# Fitting a Nanobody to an NTF2 Domain

The starting design is a nanobody (VHH) modelled with all three binding loops against a mostly helical surface of its target, an NTF2 domain-containing protein from seed plants.

Target sequence: MDPDALAKAFVELYYSTFDSNRAGLASLYQDGSMLTFEGQKIQGSQNIVAKLTSLPFQQCQHSITTVDCQPSGPAGGMLVFVSGNLQLAGEQHALKFSQIVLFRNSQLAIVCLLAFASGSPE

Starting nanobody: EVQLVESGGGLVQPGRSLTLSCAASGFDIIYYLLGWYRQAPGKQRELVAAIGTLSTEYADSVKGRFTISRDNAKNSIYLQMNSLRPEDTALYYCAADSTLIFGLEYWGQGTQVTVSS

This is the structural model for those sequences.
Amino acid sequence: MDPDALAKAFVELYYSTFDSNRAGLASLYQDGSMLTFEGQKIQGSQNIVAKLTSLPFQQCQHSITTVDCQPSGPAGGMLVFVSGNLQLAGEQHALKFSQIVLFRNSQLAIVCLLAFASGSPE
Amino acid sequence: EVQLVESGGGLVQPGRSLTLSCAASGFDIIYYLLGWYRQAPGKQRELVAAIGTLSTEYADSVKGRFTISRDNAKNSIYLQMNSLRPEDTALYYCAADSTLIFGLEYWGQGTQVTVSS
Repeated sequence: MDPDALAKAFVELYYSTFDSNRAGLASLYQDGSMLTFEGQKIQGSQNIVAKLTSLPFQQCQHSITTVDCQPSGPAGGMLVFVSGNLQLAGEQHALKFSQIVLFRNSQLAIVCLLAFASGSPE
Repeated sequence: EVQLVESGGGLVQPGRSLTLSCAASGFDIIYYLLGWYRQAPGKQRELVAAIGTLSTEYADSVKGRFTISRDNAKNSIYLQMNSLRPEDTALYYCAADSTLIFGLEYWGQGTQVTVSS
């Protein structure tokens, strides 16, 4: 009912699935979904999951710090901004990340922007 | 067909405990924000507790006394109600809000909890 609570619940589901069973994200994406990752546009649940499972890290943990939600476009459109920290296995310092998620026609569409942490040790 | 079926309500004395159950059928609860709501006579329906994948939320009036939990294998949620008070008397509803299809929600028919001596 509360849009902020629903956005938080989706974000928890998404990242817990990402971290524990990344292939399971296929259930959250649809054929019409699109991911933009570092400028690369990828369409469709199968292609998106293949991209995400090919990333050069296997064990990771997302810690969410911000979930902001705004209505976007006609009825059923929602824009969700997510930020937090990404801890990679074997790394001493977490990376800062951010992601924009867009729902259109009550369907998941994701535009991903991975931001590198400012002020992190080198 | 989609259903939410509450059970476990009844008449109890103040200070006692009850466990409410809500069994879902026709959909998988892992994609939903689940919650318990209650409505006392002459009052508006209010959120009692909500549970997502990782986090829970409680009304201030029940914090420390009530615990919401979920069992994904049984497609069910529960409300453990301890230290019950007369003001907890209400019709308790289970509800599910889709995190994937905004605006899609399901409600149970409710189970009565009455706390009196």

Numbering runs sequentially along each chain, without an antibody scheme. In CDR1, Tyr31 rests on target Leu13 and Leu28, and Leu33 covers target Ala5, Leu6 and Ala9. CDR2 gathers around target Glu12. In CDR3, Asp97 meets target Met1, while Thr99, Leu100 and Phe102 lie along a hydrophobic patch that includes target Phe10, Leu28, Met78 and Phe103.

Every structure and effect described here is a computed prediction, unverified by experiment. Each mutant is compared with the parent sequence, meaning the best design so far, and only a substitution that improves on it is kept.

## The hydrophobic patch and its edges

Q: Binder Leu33 sits against target Ala5, Leu6 and Ala9. What does Leu33 to Tyr do?

A: The mutant is predicted to bind far worse. It cannot be placed reliably on the target, so its contacts are unknown. Leucine probably matches this stretch of helix in a way that a long, flat ring cannot.

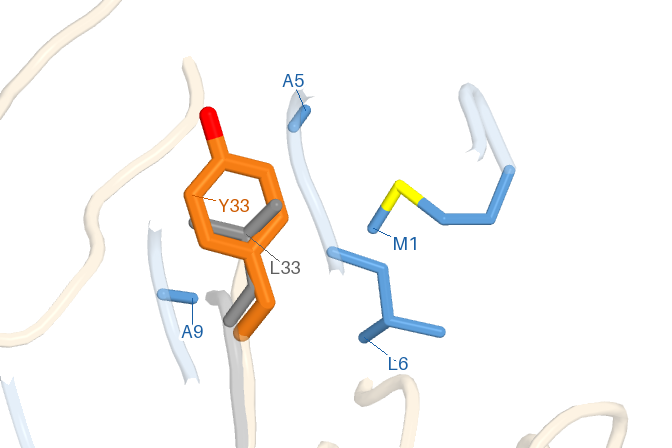
Leu33 to Tyr, with the old side chain in gray, the new one in orange, and target Met1, Ala5, Leu6 and Ala9 in blue. Here and below, any dashes link polar atoms that lie close in one sampled model; a bond that most other predictions lack is treated as absent in the text.

Q: In CDR3, Leu100 touches target Phe10 and Leu28. How does Leu100 to Phe fare?

A: This mutant is expected to be a weaker binder, and its position on the target is uncertain. Both side chains are hydrophobic, which suggests that shape also matters here.

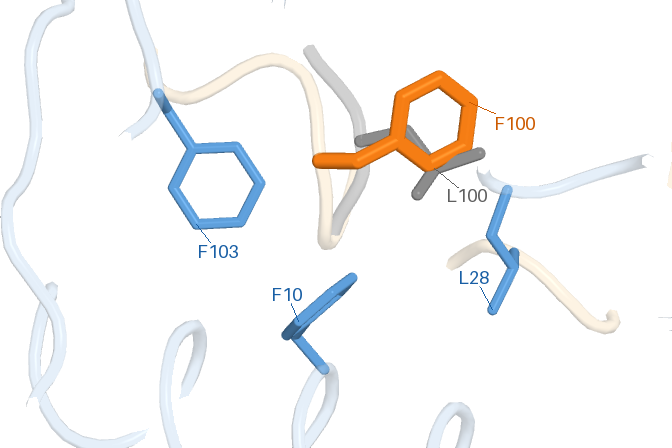
Leu100 to Phe, beside target Phe10, Leu28 and Phe103.

Q: Binder Ser98 only grazes target Leu6. What follows from Ser98 to Gly?

A: Binding is predicted to be worse, and no dependable arrangement of the complex emerges. Glycine frees the backbone, so it may loosen the loop that positions the neighbouring CDR3 side chains.

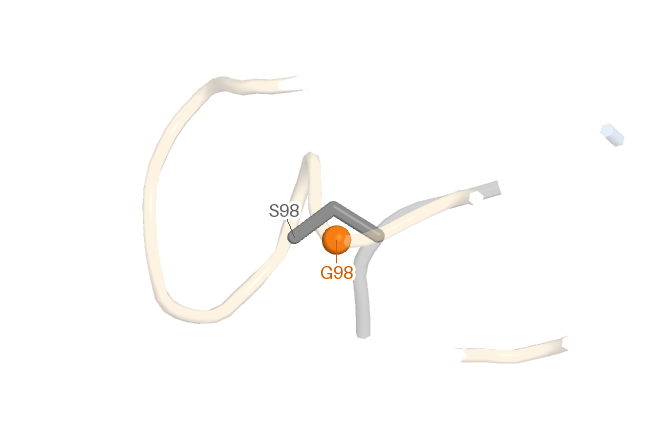
Ser98 to Gly, with no target residue near enough to be drawn.

Q: Thr53 in CDR2 leans on target Glu12 and Leu13. What is the effect of Thr53 to Ala?

A: The mutant is predicted to bind about as well as the parent sequence and is not kept. Alanine leaves Leu13 but still touches Glu12, adding a backbone hydrogen bond to it. Binder Tyr31 gains a hydrogen bond to target Ser27, and binder Leu54 reaches target Ser16. The gains and the loss may roughly cancel.

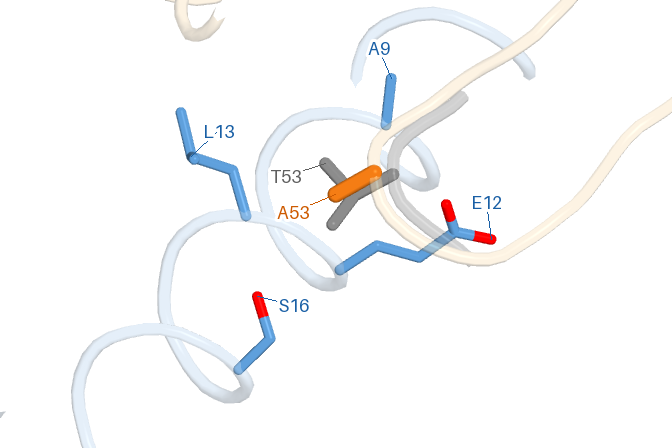
Thr53 to Ala, with target Ala9, Glu12, Leu13 and Ser16.

Q: Binder Thr99 lies over target Ala9 and Phe10. How does Thr99 to Tyr compare?

A: A weaker binder is expected. The modelled placement is too uncertain to give contacts, but tyrosine may be too large for the space between loop and helix.

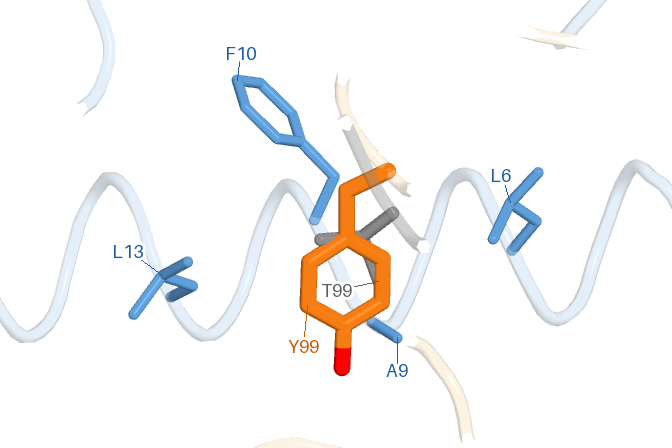
Thr99 to Tyr, near target Leu6, Ala9, Phe10 and Leu13.

Q: Leu100 to Ala shortens the binder side chain that meets target Phe10 and Leu28. What happens?

A: The mutant is predicted to bind far worse and settles into no convincing position. A lone methyl group probably cannot fill the hydrophobic space that leucine occupies.

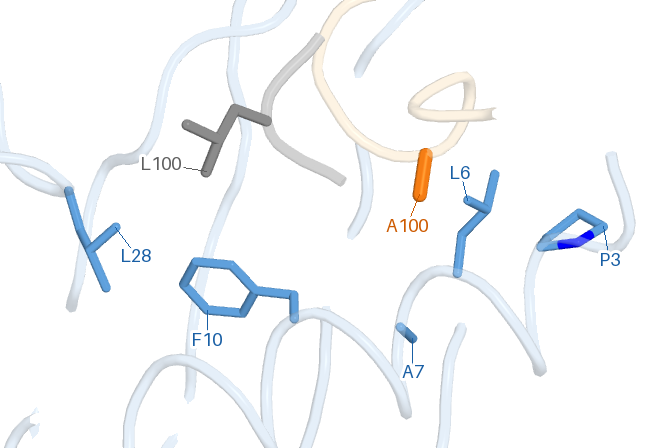
Leu100 to Ala, laid onto the parent's pose, with target Pro3, Leu6, Ala7, Phe10 and Leu28.

Q: Binder Ile101 makes only glancing contact with target Ser106. What does Ile101 to Arg do?

A: This mutant is expected to be a stronger binder, and it becomes the parent sequence. Arginine makes no consistent target contact, although neighbouring Phe102 now reaches target Ala7. The contacts do not clearly explain the gain; a charged side chain may simply suit an exposed position better than a hydrophobic one.

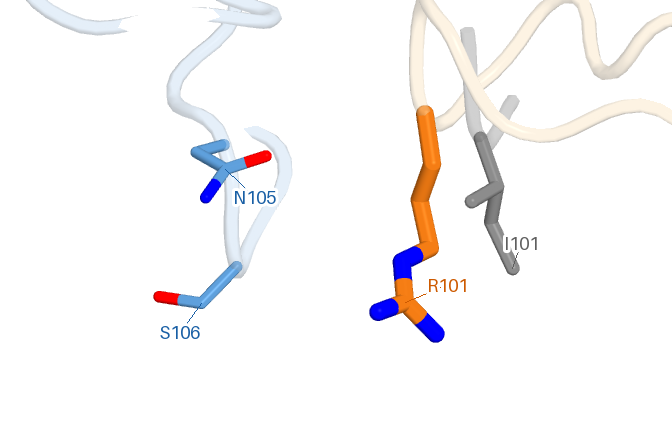
Ile101 to Arg, beside target Asn105 and Ser106.

Q: In this parent sequence, binder Leu100 rests on target Phe10. What comes of Leu100 to Tyr?

A: Binding is predicted to be much worse, with no trustworthy placement. Phenylalanine, alanine and tyrosine all fall short here, suggesting a site that suits a medium-sized aliphatic group. Burying tyrosine's hydroxyl could carry an extra cost.

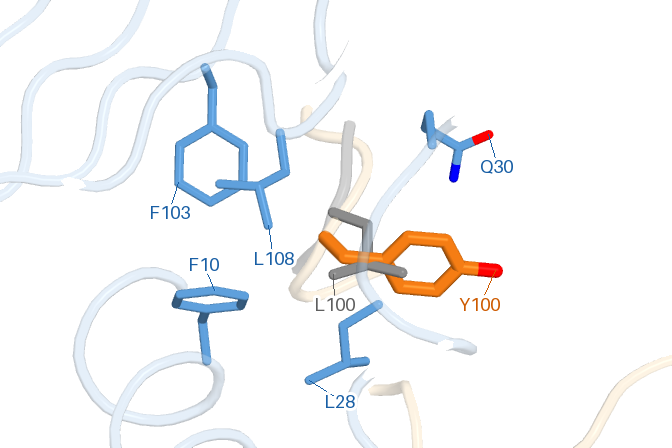
Leu100 to Tyr, among target Phe10, Leu28, Gln30, Phe103 and Leu108.

## CDR1 and CDR2 along the helices

Q: Binder Gly52 scarcely reaches target Glu12. How does Gly52 to Ser fare?

A: The mutant is predicted to bind better, so Ser52 joins Arg101 in the parent sequence. Serine nestles against target Ala9 and hydrogen-bonds to Glu12. Elsewhere, the backbone of binder Phe102 gains a hydrogen bond to target Ser106, while binder Thr53 leaves target Leu13. The likely benefit is a hydroxyl donor small enough to fit beside the glutamate.

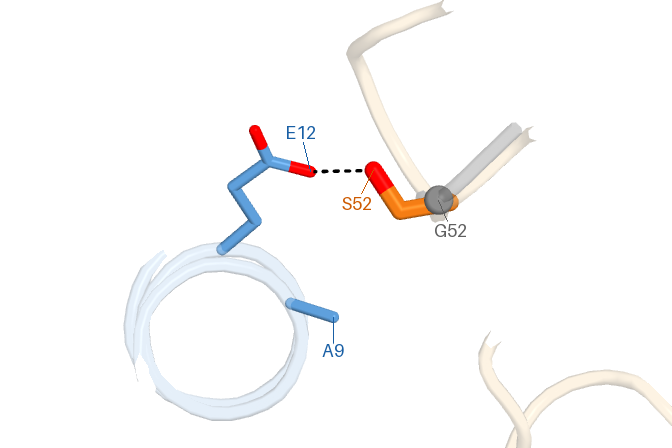
Gly52 to Ser, facing target Ala9 and Glu12.

Q: Binder Leu33 now touches target Met1 as well as Ala5, Leu6 and Ala9. What is the effect of Leu33 to Ile?

A: A far weaker binder is expected, and the complex has no well-defined arrangement. Isoleucine has the same atoms as leucine but branches nearer the backbone, so this position appears to depend on precise shape.

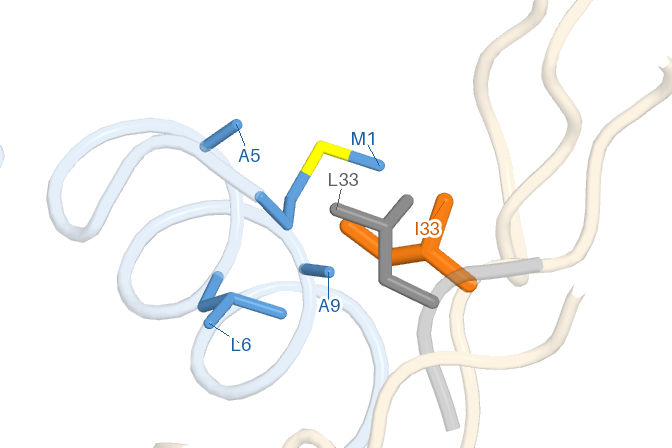
Leu33 to Ile, with target Met1, Ala5, Leu6 and Ala9.

Q: Binder Leu54 lies against target Glu12 and hydrogen-bonds to it through the backbone. What follows from Leu54 to Phe?

A: The mutant is predicted to bind far worse. Phenylalanine touches target Glu12 and Ser16, and binder Thr99 picks up target Leu6. However, Glu12 loses hydrogen bonds from both the position 54 backbone and binder Ser55. The ring probably shifts CDR2, at a cost the added packing cannot repay.

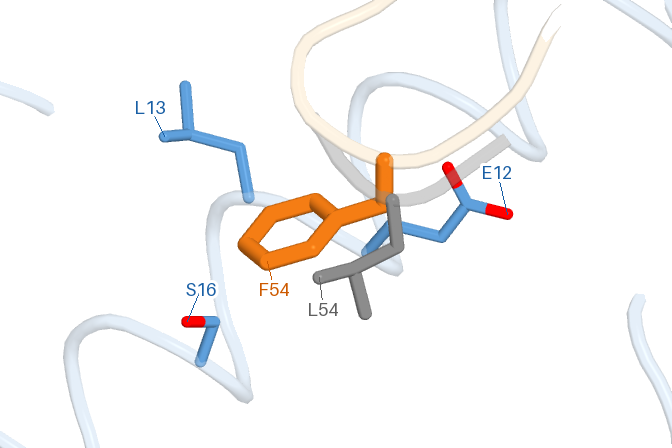
Leu54 to Phe, near target Glu12, Leu13 and Ser16.

Q: Leu54 to Arg puts a positive charge at that same binder position, next to target Glu12. How does it compare with the parent sequence?

A: It is expected to be a weaker binder. The backbone hydrogen bond survives, but the packing against Glu12 goes and no salt bridge appears. Binder Leu100 also loses touch with target Leu28. An opposite charge nearby seems to offer little unless the geometry lets the two pair.

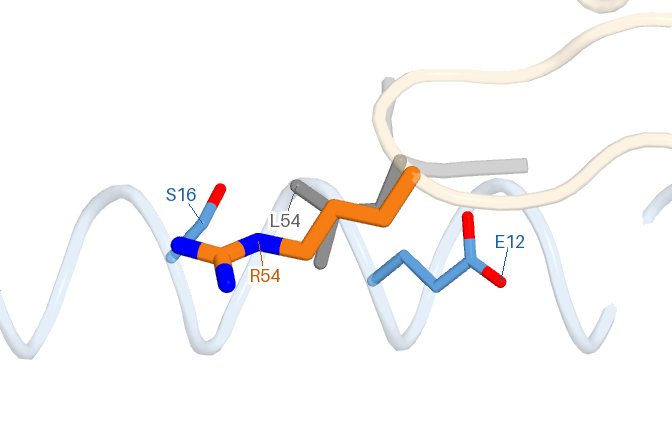
Leu54 to Arg, beside target Glu12 and Ser16.

Q: Binder Tyr31 currently rests on target Ser27 and Leu28, with a hydrogen bond to Ser27. What does Tyr31 to Arg do?

A: Much worse binding is predicted, and the mutant cannot be positioned with confidence. Arginine can donate hydrogen bonds, but its flexible, charged side chain is probably a poor replacement for an aromatic ring against leucine.

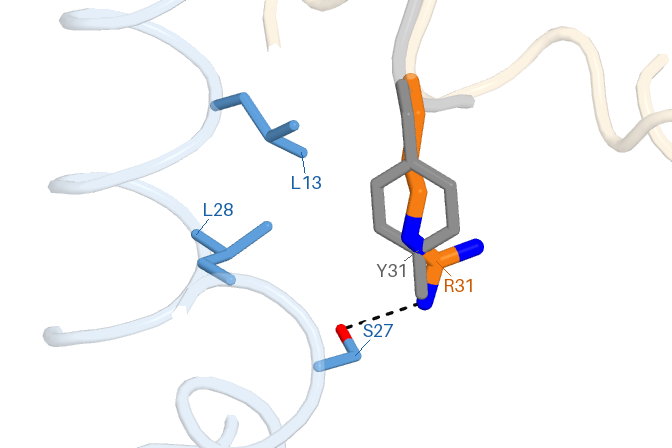
Tyr31 to Arg, with target Leu13, Ser27 and Leu28.

Q: Binder Ser52 touches target Ala9 and hydrogen-bonds to target Glu12. What comes of Ser52 to His?

A: This mutant is expected to be a much weaker binder. Histidine contacts target Ala9 and Leu13 and hydrogen-bonds to the Ala9 backbone, but gives up the bond to Glu12. Binder Phe102 also parts from target Ala7. The site apparently favors a small partner for the glutamate over a larger ring bonding elsewhere.

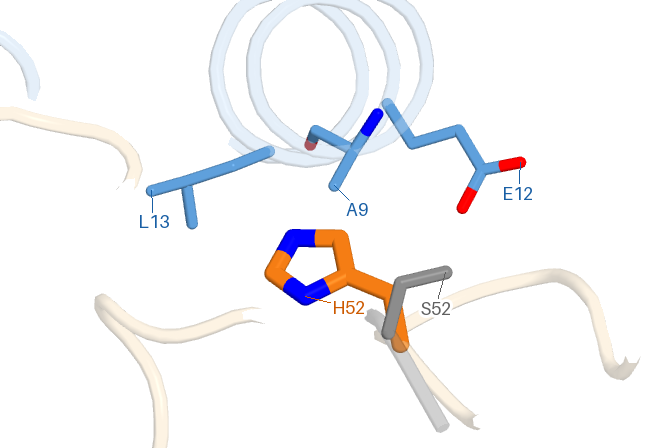
Ser52 to His, facing target Ala9, Glu12 and Leu13.

## Around the target's amino terminus

Q: Binder Gly35 lies just within reach of target Met1. How does Gly35 to Tyr fare?

A: The mutant is predicted to bind worse. The new tyrosine presses against Met1, while binder Leu33 and Tyr37 both lose contact with it. The ring seems to displace existing packing to make its own.

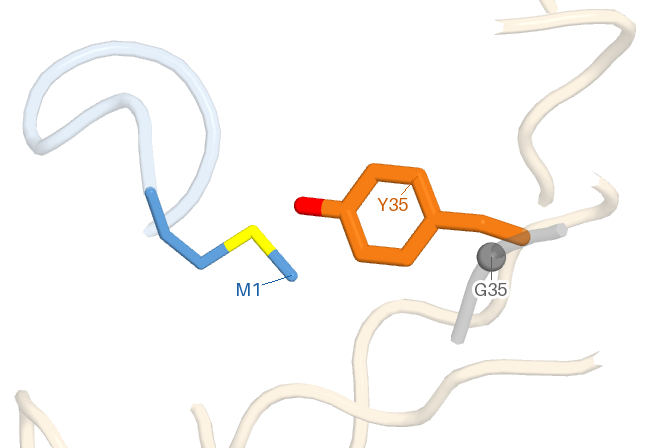
Gly35 to Tyr, next to target Met1.

Q: Leu33 to Thr changes the binder residue covering target Met1, Ala5, Leu6 and Ala9. What happens?

A: A far weaker binder is expected, with no reliable picture of its contacts. Threonine is shorter and more polar than leucine and branches early, like isoleucine. Together with the tyrosine and isoleucine mutants, this points to a need for leucine's particular reach and shape.

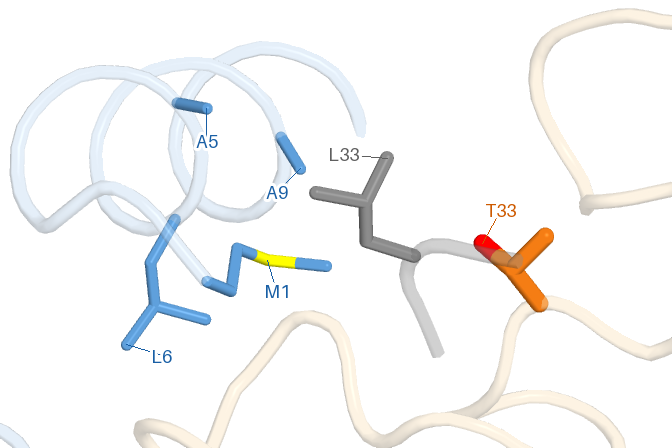
Leu33 to Thr, among target Met1, Ala5, Leu6 and Ala9.

Q: Binder Asp97 touches target Met1 and Leu6 and hydrogen-bonds to the Met1 backbone. What is the effect of Asp97 to Gly?

A: The mutant is predicted to bind better and becomes the parent sequence. Glycine only brushes Met1 and Leu6, and binder Tyr37 loses its contact with Met1, but binder Glu105 takes over the hydrogen bond to that backbone. Removing aspartate may avoid confining a charge beside hydrophobic residues while the terminus keeps a partner.

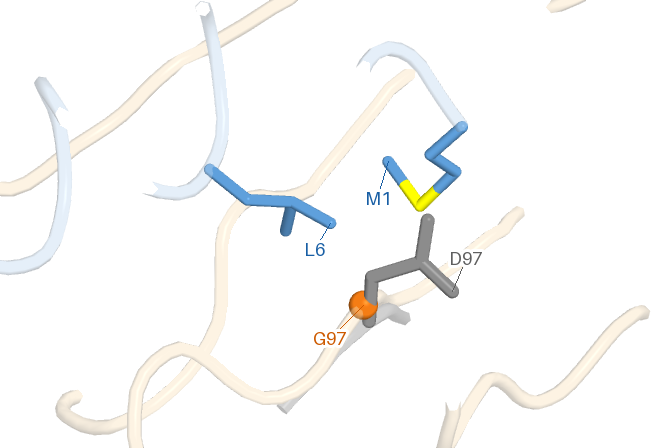
Asp97 to Gly, beside target Met1 and Leu6.

## The whole interface

The best design overall carries Gly52 to Ser, Asp97 to Gly and Ile101 to Arg. It is predicted to bind far better than the starting nanobody, with moderate confidence in the modelled interface.

Final nanobody: EVQLVESGGGLVQPGRSLTLSCAASGFDIIYYLLGWYRQAPGKQRELVAAISTLSTEYADSVKGRFTISRDNAKNSIYLQMNSLRPEDTALYYCAAGSTLRFGLEYWGQGTQVTVSS

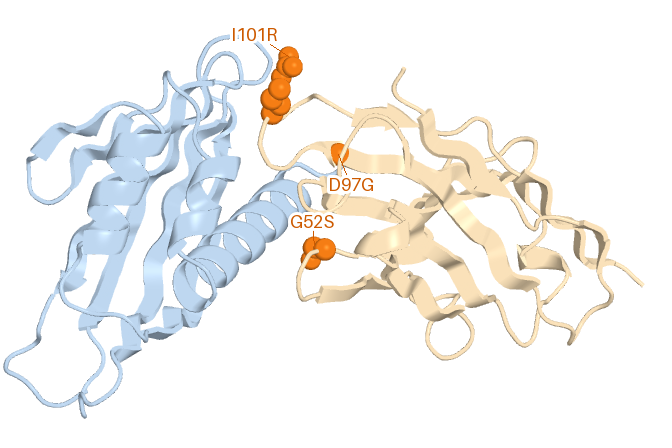
The final complex, with the target in pale blue, the binder in pale orange and the side chains that differ from the start as orange spheres.

The predictions favor closely fitted hydrophobic contacts. Binder position 33 prefers leucine against target Met1, Ala5, Leu6 and Ala9, as does position 100 against target Phe10 and Leu28. Around them, the binder keeps aromatic Tyr31 on target Ser27 and Leu28, and compact Thr99 on target Ala9 and Phe10. Binder Phe102 spans target Leu6, Ala7, Met78 and Phe103, though no substitution tests it.

The favored polar contacts centre on target Glu12, which takes hydrogen bonds from the binder's small Ser52 and Ser55 and from its Leu54 backbone. At target Met1, the preferred binder has glycine at position 97, with Glu105 supplying the hydrogen bond. Arginine suits binder position 101 and, in the final model, hydrogen-bonds to target Ser106.

The predictions argue against reshaping binder Leu33 or Leu100, adding rings at positions 35, 52, 54 or 99, placing arginine at 31 or 54, or putting glycine at 98. They favor a binder that preserves its hydrophobic fit and meets target Glu12 with small hydrogen-bond donors.